Biochemist: The target is the S-adenosyl-l-methionine hydroxide adenosyltransferase C-terminal domain-containing protein from an Elusimicrobiota bacterium.

Target sequence: MTLQNFSYEIKKLGNKKIVVGKYLFSDSFGNIITSLPEEVLNKNKIERYYLTICYKNKPMFKAKIKKCYADVKEKEFLAYVNSIGYIEVAINKANAYEFLKNKIDLTSSEFWLVYE

Starting minibinder: MPRSEEEIERIVELMRRMLRRALREGKPVVPPEALVRRRGRYPLRRARDVEYEVEEGVPARIVYLEPGVPEIVPESEEAVEELLEVFRRWLRRL

A model of the two together, with the target as the first chain:
């Protein structure tokens, strides 16, 4: 393998499957690139997923998983697979990094991909 | 917790692939915030009026496919490596 893959953890909590990823970096739009690769999503069942941003073991924010950047209310979190094959978190019409950086420590936060 | 050098280099390798593809195909990419900065120190009136410059003067074109939204194309393999070093330093400060 020549690709640099990031480790992620798979957990089961009750009836839920949880894939845990980490913060990688932010782009110039303030979108958050996570370590969660597209392979952890069943693209035929997108509606059964959501992403929870967790800090100090507390769920802080929830994002809907979308096929692309669309279909959420203004200022609502969303997540989708970006052009390089990783789950990316944004806030519709806002800067997710600027919103988050004063509320949580992104480098010690987790991104829980939850399948119900 | 601080990131290990191993993790930092994995992230840098991901960015290298993005930047090298941009160079070879001539197609702009959205850069990490670490690689561009707003030009000037004064408040701007509209987001579309925001102009950017590449950090440390690294040779890369800035393209605005939408006003106020910087995307970059590195001008050479040397520029890619310069951009990666800027990015690496930023990752170490997180």
């Amino acid at each position: 393998m020549t690709l640099q893959n990031f480790s992620y953890e798979i957990k089961k909590l009750g009836n839920k499957k949880i894939v845990v990823g980490k913060y990688l970096f932010s782009d110039s739009f303030g979108n958050i690139i996570t370590s969660l690769p597209e392979e952890v999503l069943n693209k035929n069942k997108i509606e059964r997923y959501y992403l929870t941003i967790c800090y100090k073991n507390k769920p802080m924010f929830k994002a809907k998983i979308k096929k692309c950047y669309a279909d959420v209310k203004e200022k609502e979190f969303l997540a989708y697979v970006n052009s390089i094959g990783y789950i990316e978190v944004a806030i519709n019409k806002a800067n997710a990094y600027e919103f988050l950086k004063n509320k949580i420590d992104l480098t010690s936060s987790e991104f829980w991909l939850v399948y119900e | 917790m601080p990131r290990s050098e191993e993790e930092i280099e994995r992230i840098v390798e991901l960015m290298r692939r993005m930047l090298r593809r941009a160079l070879r195909e001539g197609k702009p990419v959205v850069p990490p915030e670490a690689l561009v900065r707003r030009r000037g120190r004064y408040p701007l009136r509209r987001a579309r009026d925001v102009e950017y410059e590449v950090e440390e003067g690294v040779p890369a074109r800035i393209v605005y496919l939408e006003p106020g939204v910087p995307e970059i194309v590195p001008e050479s393999e040397e520029a890619v490596e310069e951009l990666l070093e800027v990015f690496r330093r930023w990752l170490r400060r997180l």

Structural biologist: Every structure and outcome here comes from comparing computed predictions, not from measurement.

Biochemist: In the first round, what does the binder swap V30->I do to the interaction?

Structural biologist: Nothing notable; it is predicted to hold. This loop residue rests against target D27 and F29 either way, so the extra methylene finds no new partner. Binder R3 picks up target T107, but the starting design remains the reference.

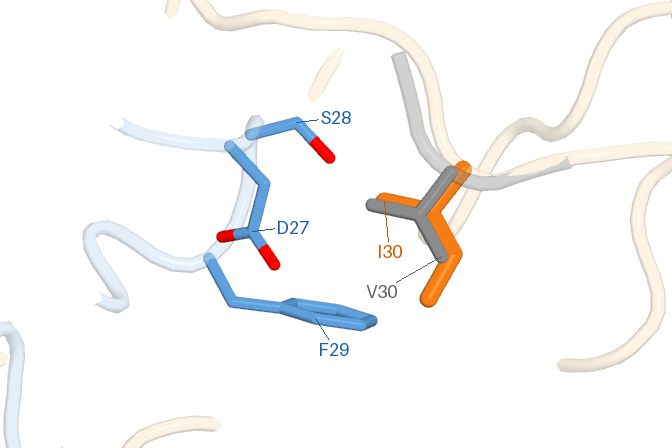
V30->I beside target D27, S28 and F29, with the old side chain gray, the new one orange and target residues blue. Only one of the repeated predictions is pictured each time, with dashes for its possible hydrogen bonds; the discussion ignores those that don't recur across predictions.

Biochemist: Might R45->E + V86->L be expected to bind more poorly?

Structural biologist: No, predicted binding is similar. Neither loop position 45 nor position 86 in the second helix steadily touches the target, before or after. Binder P70 gains target F29 and binder L94 gains target Y23, without evident benefit, so we keep the reference.

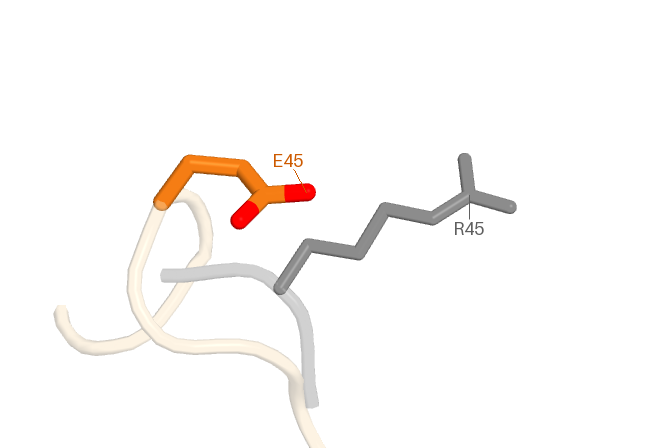
R45->E, with the old binder laid onto the new pose and no target residue near enough to draw.

Biochemist: Does P32->E + E33->D show enhanced affinity over the reference?

Structural biologist: No, predicted affinity is greatly diminished, with no reliable pose. In the reference, binder P32 lies against target F25, while E33 touches target Y97 and shares a backbone hydrogen bond with target S26. Replacing rigid proline and adding negative charge near target E98 could unsettle this loop, though I can't separate the swaps.

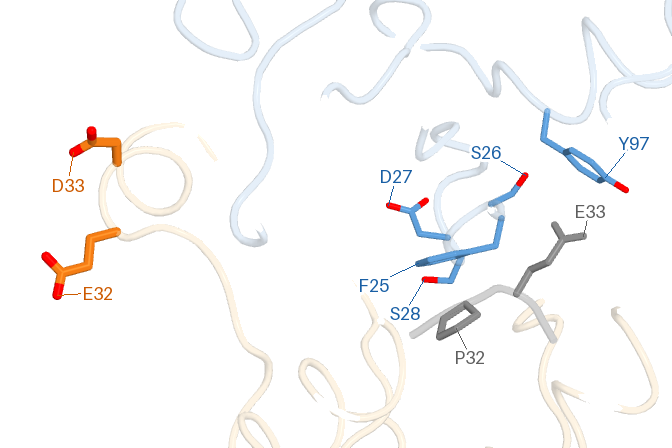
P32->E + E33->D laid onto the earlier pose, near target F25, S26, D27, S28 and Y97.

Biochemist: If we introduce L14->T + V36->I, should the binder improve?

Structural biologist: No, expect a decline, and the placement becomes uncertain. Binder L14, in the first helix, nestles against target F6, I84 and Y86, a hydrophobic patch that smaller, more polar threonine would probably cover poorly. Strand residue V36 only grazes target S28, but its swap may contribute too.

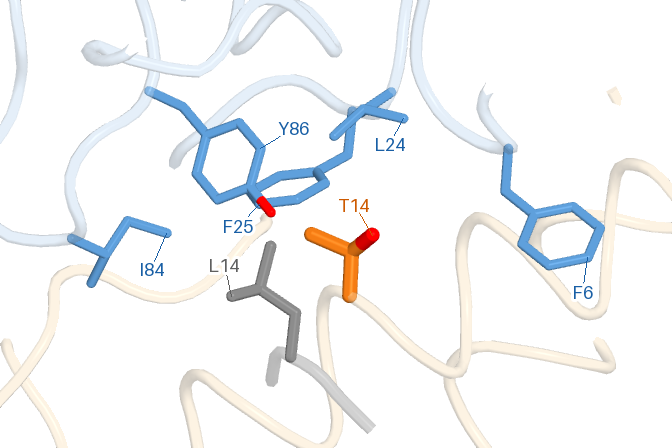
L14->T among target F6, L24, F25, I84 and Y86.

Biochemist: Does M18->L + F87->I bind more tightly than the reference?

Structural biologist: No, less tightly in the prediction, which yields no dependable pose. Binder M18 in the first helix contacts target I84, and F87 in the second contacts target F25. Both replacements are hydrophobic but branched, so shape may be the difficulty at either site.

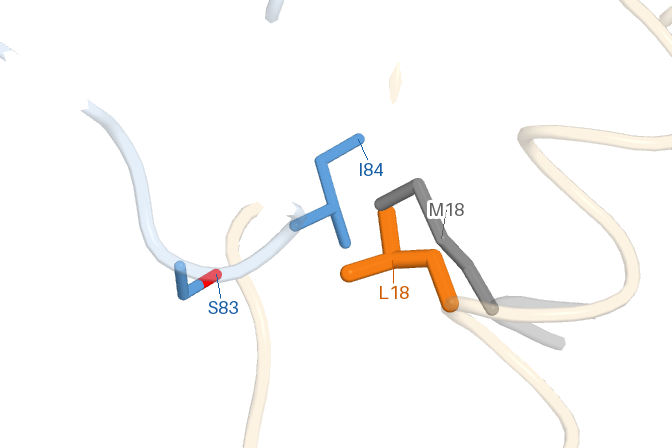
M18->L near target S83 and I84.

Biochemist: Does binding get worse or better with R45->E alone?

Structural biologist: Most likely neither, by the prediction. The loop residue has no lasting target contact with either charge, which fits that indifference. The reference stands.

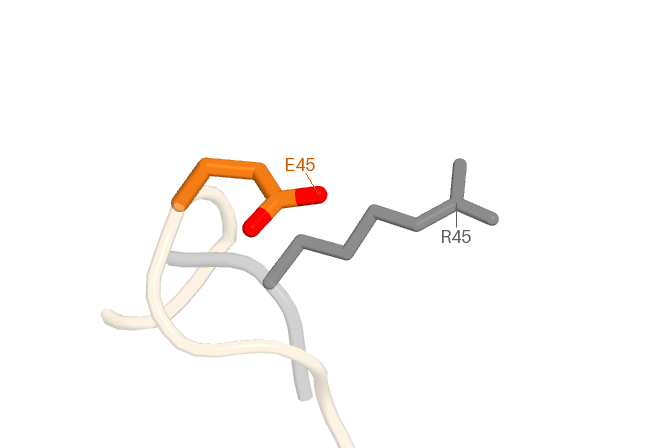
R45->E, with the old binder superposed on the new pose and the target too distant to show.

Biochemist: What does F87->Y + L94->M do to the interaction?

Structural biologist: It is predicted to loosen it severely, leaving no trustworthy pose. Tyrosine adds a hydroxyl to the ring that meets target F25, perhaps crowding it. The binder's terminal L94 only brushes target Y23 and T107, but I can't rule out its swap as the cause.

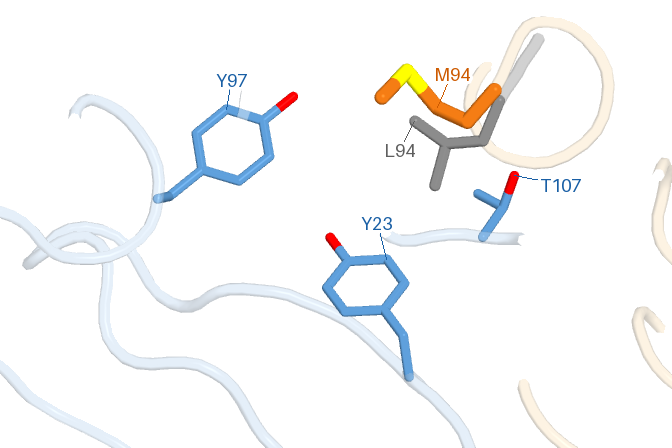
L94->M near target Y23, Y97 and T107.

Biochemist: Might P32->G + L94->Y be expected to bind more poorly?

Structural biologist: Yes, poorer binding is expected, and the pose is unresolved. Glycine removes the proline ring that lies on target F25 and may make the loop too flexible. Both variants lacking P32 fare badly, though each carries a second swap, here a bulkier terminal residue.

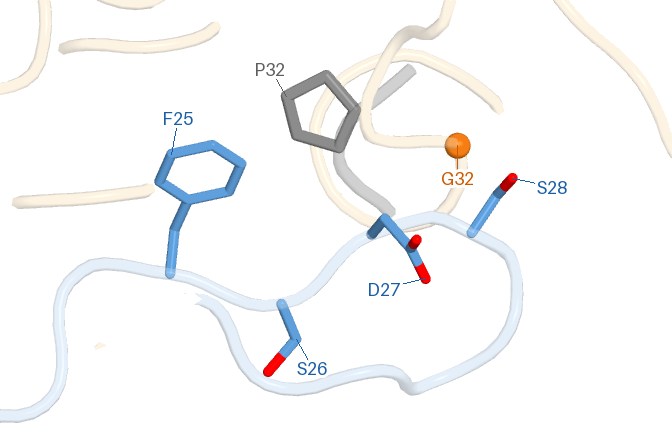
P32->G laid onto the earlier pose, beside target F25, S26, D27 and S28.

Biochemist: Does R17->E + V30->I show enhanced affinity?

Structural biologist: Yes, predicted affinity is enhanced, and this becomes the reference. In the first helix, R17 hardly reaches target L3, whereas E17 settles against it. Binder I30 keeps valine's partners, target D27 and F29. Since V30->I alone is neutral, I infer that E17 helps, by itself or in combination.

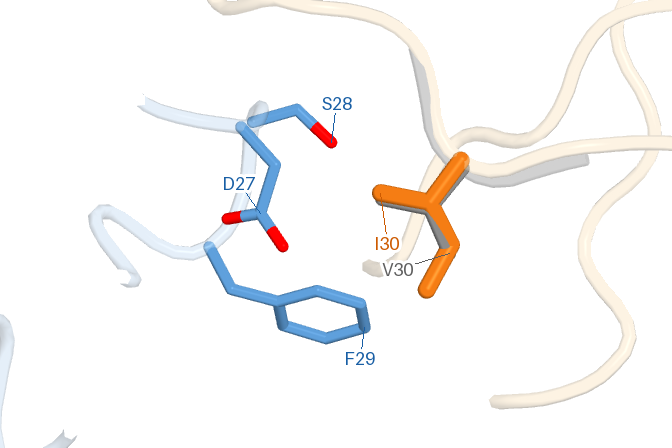
V30->I next to target D27, S28 and F29.

Biochemist: If we introduce E7->P + F87->R, should we expect improvement?

Structural biologist: No, expect a steep decline, with no convincing pose. Binder E7 forms a salt bridge with target K22; proline cannot, and it may distort the first helix. Arginine meanwhile brings a long, charged side chain toward target F25. Either could be responsible.

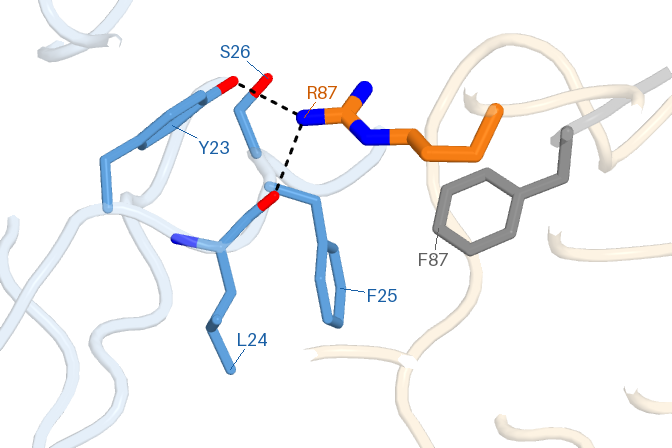
F87->R near target Y23, L24, F25 and S26.

Biochemist: Does R45->E + L94->I bind more tightly than the reference?

Structural biologist: Yes, more tightly as modelled, so both swaps carry forward. Position 45 still has no steady partner. Position 94 moves from target T107 to Y23, whose ring suits a hydrophobic neighbor, while binder R3 stops resting on target Y23 and L24. R45->E alone is neutral in the starting design, which points tentatively to I94.

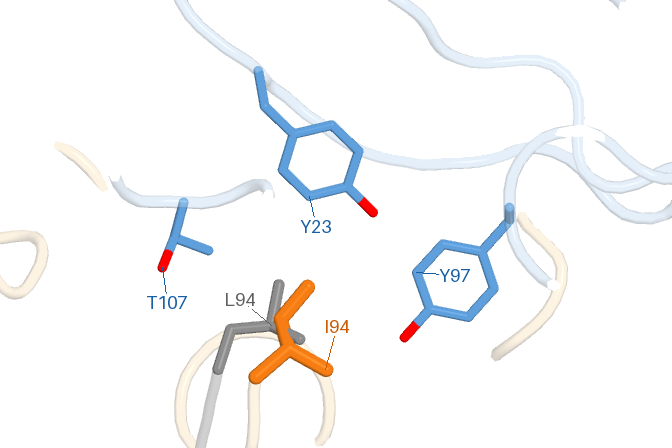
L94->I near target Y23, Y97 and T107.

Biochemist: Does binding get worse or better with M1->T + E17->A?

Structural biologist: Most likely neither, and the reference stays. Binder M1 skims target T107 and S108, and threonine skims only S108. In this reference E17 just grazes target M1 through Q4, and alanine gives that up at no clear predicted cost. So any earlier benefit at 17 may owe more to removing arginine than adding glutamate.

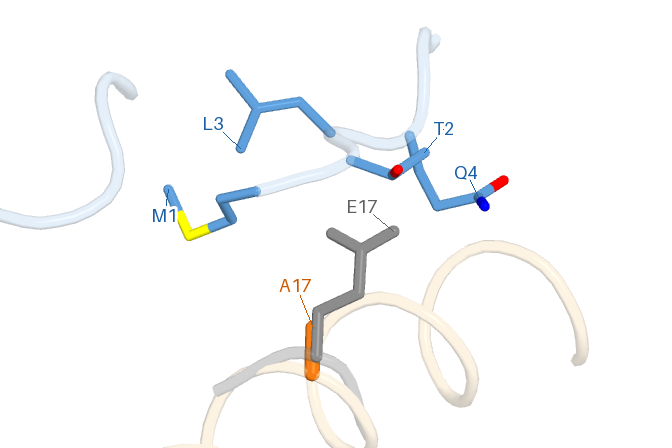
E17->A beside target M1, T2, L3 and Q4.

Biochemist: What does E33->H + V54->L do to the interaction?

Structural biologist: It is predicted to tighten it, giving a new reference. Binder H33 keeps the backbone bond to target S26 and the contact with Y97, and now also leans on S26. It removes a negative charge near target E98, plausibly easing repulsion, and binder W90 gains target Y97. Strand position 54 stays off the interface, though an indirect contribution is possible.

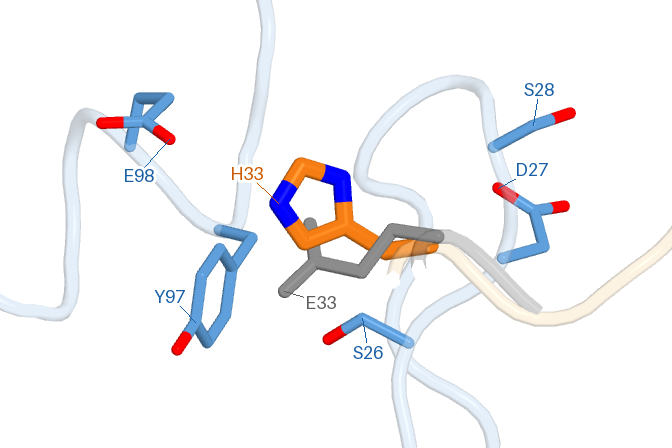
E33->H near target S26, D27, S28, Y97 and E98.

Biochemist: Might L14->N + F87->R be expected to bind more poorly?

Structural biologist: Yes, far poorer binding is expected, without a credible pose. Binder L14 covers target Q4, F6, I84 and Y86, and polar asparagine is probably a bad match for that largely hydrophobic surface, echoing threonine. Arginine again replaces the ring beside target F25, so the blame can't be divided.

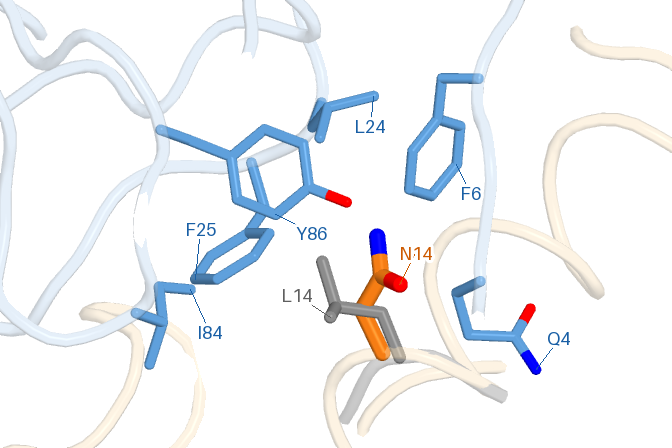
L14->N laid onto the earlier pose, among target Q4, F6, L24, F25, I84 and Y86.

Biochemist: Does E7->S + E13->D show enhanced affinity?

Structural biologist: No, predicted affinity is sharply diminished. In the first helix, E7 lightly touches target K22 and Y23, and E13 rests on target Q4. Both shorter replacements lose these contacts, the pose shifts, and binder R3 leaves target T107. Reach may matter, as may glutamate's greater preference for helices.

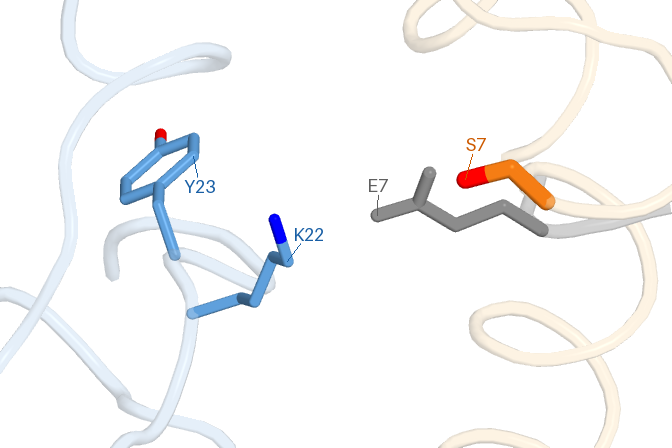
E7->S near target K22 and Y23.

Biochemist: If we introduce F87->Q, should the binder improve?

Structural biologist: Yes, a large improvement is expected, and it becomes the reference. Unlike phenylalanine, Q87 makes no steady target contact. Instead, binder I11 and M18 gain target F25, and R3 regains target Y23, while I30 leaves target D27 and F29 and H33 stops leaning on target S26. Removing the ring may let the first helix close around F25. The isoleucine, tyrosine and arginine variants all carry second swaps, so they don't show that phenylalanine is needed, or that just any replacement would do.

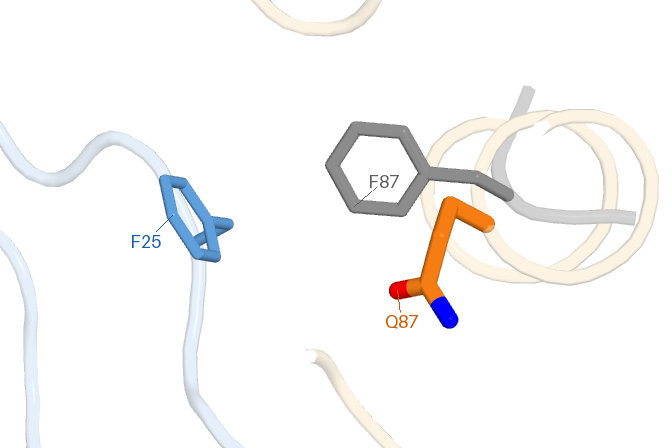
F87->Q beside target F25.

Biochemist: Does V36->F + E71->D bind more tightly than the reference?

Structural biologist: No, much less tightly in the prediction. Binder V36 now hydrogen-bonds through its backbone to target S28 and contacts F29. Phenylalanine loses both and simply presses on S28, suggesting it is too bulky. Strand position 71 also loses its faint touch on target S83, and binder M18 leaves target F25.

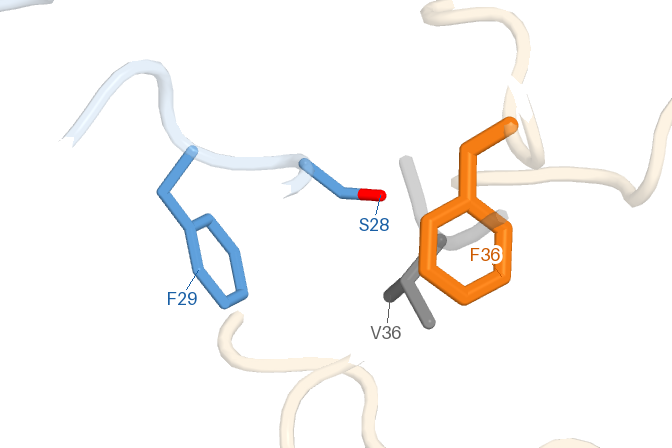
V36->F near target S28 and F29.

Biochemist: Which design comes out best overall?

Structural biologist: The one carrying R17->E + V30->I + E33->H + R45->E + V54->L + F87->Q + L94->I. It is predicted to bind far better than the start, with a confidently modelled interface.

Final sequence: MPRSEEEIERIVELMREMLRRALREGKPVIPPHALVRRRGRYPLERARDVEYELEEGVPARIVYLEPGVPEIVPESEEAVEELLEVQRRWLRRI

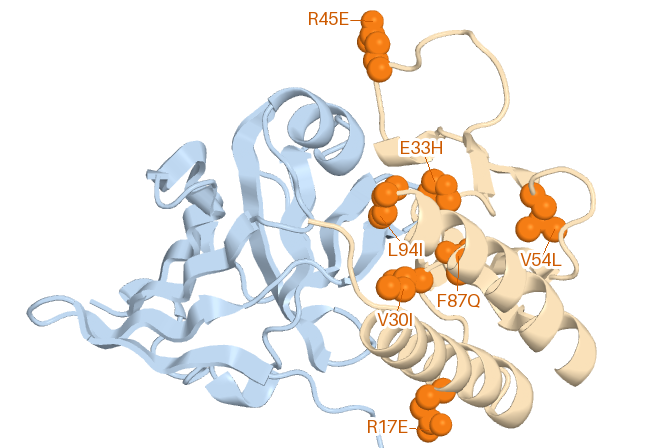
The whole final complex, with the target pale blue, the binder pale orange and side chains differing from the start as orange spheres.

Biochemist: What does this target want from a binder?

Structural biologist: The predictions favor hydrophobic side chains around target F25, supplied by binder I11, M15, M18, I30 and W90, with L14 covering target F6 and Y86. They favor a binder loop whose backbone bonds to target S26 through H33 and to S28 through P31 and P32, with compact V36 joining Y52 and P70 at target F29. At the edges, binder R3 bonds to the backbone of target Y23 and L24, and I94 rests on Y23.

The clearest preference is glutamine over phenylalanine at binder 87, apparently leaving room for other residues. Paired swaps suggest, less firmly, avoiding polar residues at binder 14, loss of proline at 32, negative charge at 33, bulk at 36, and shortening the glutamates at 7 and 13.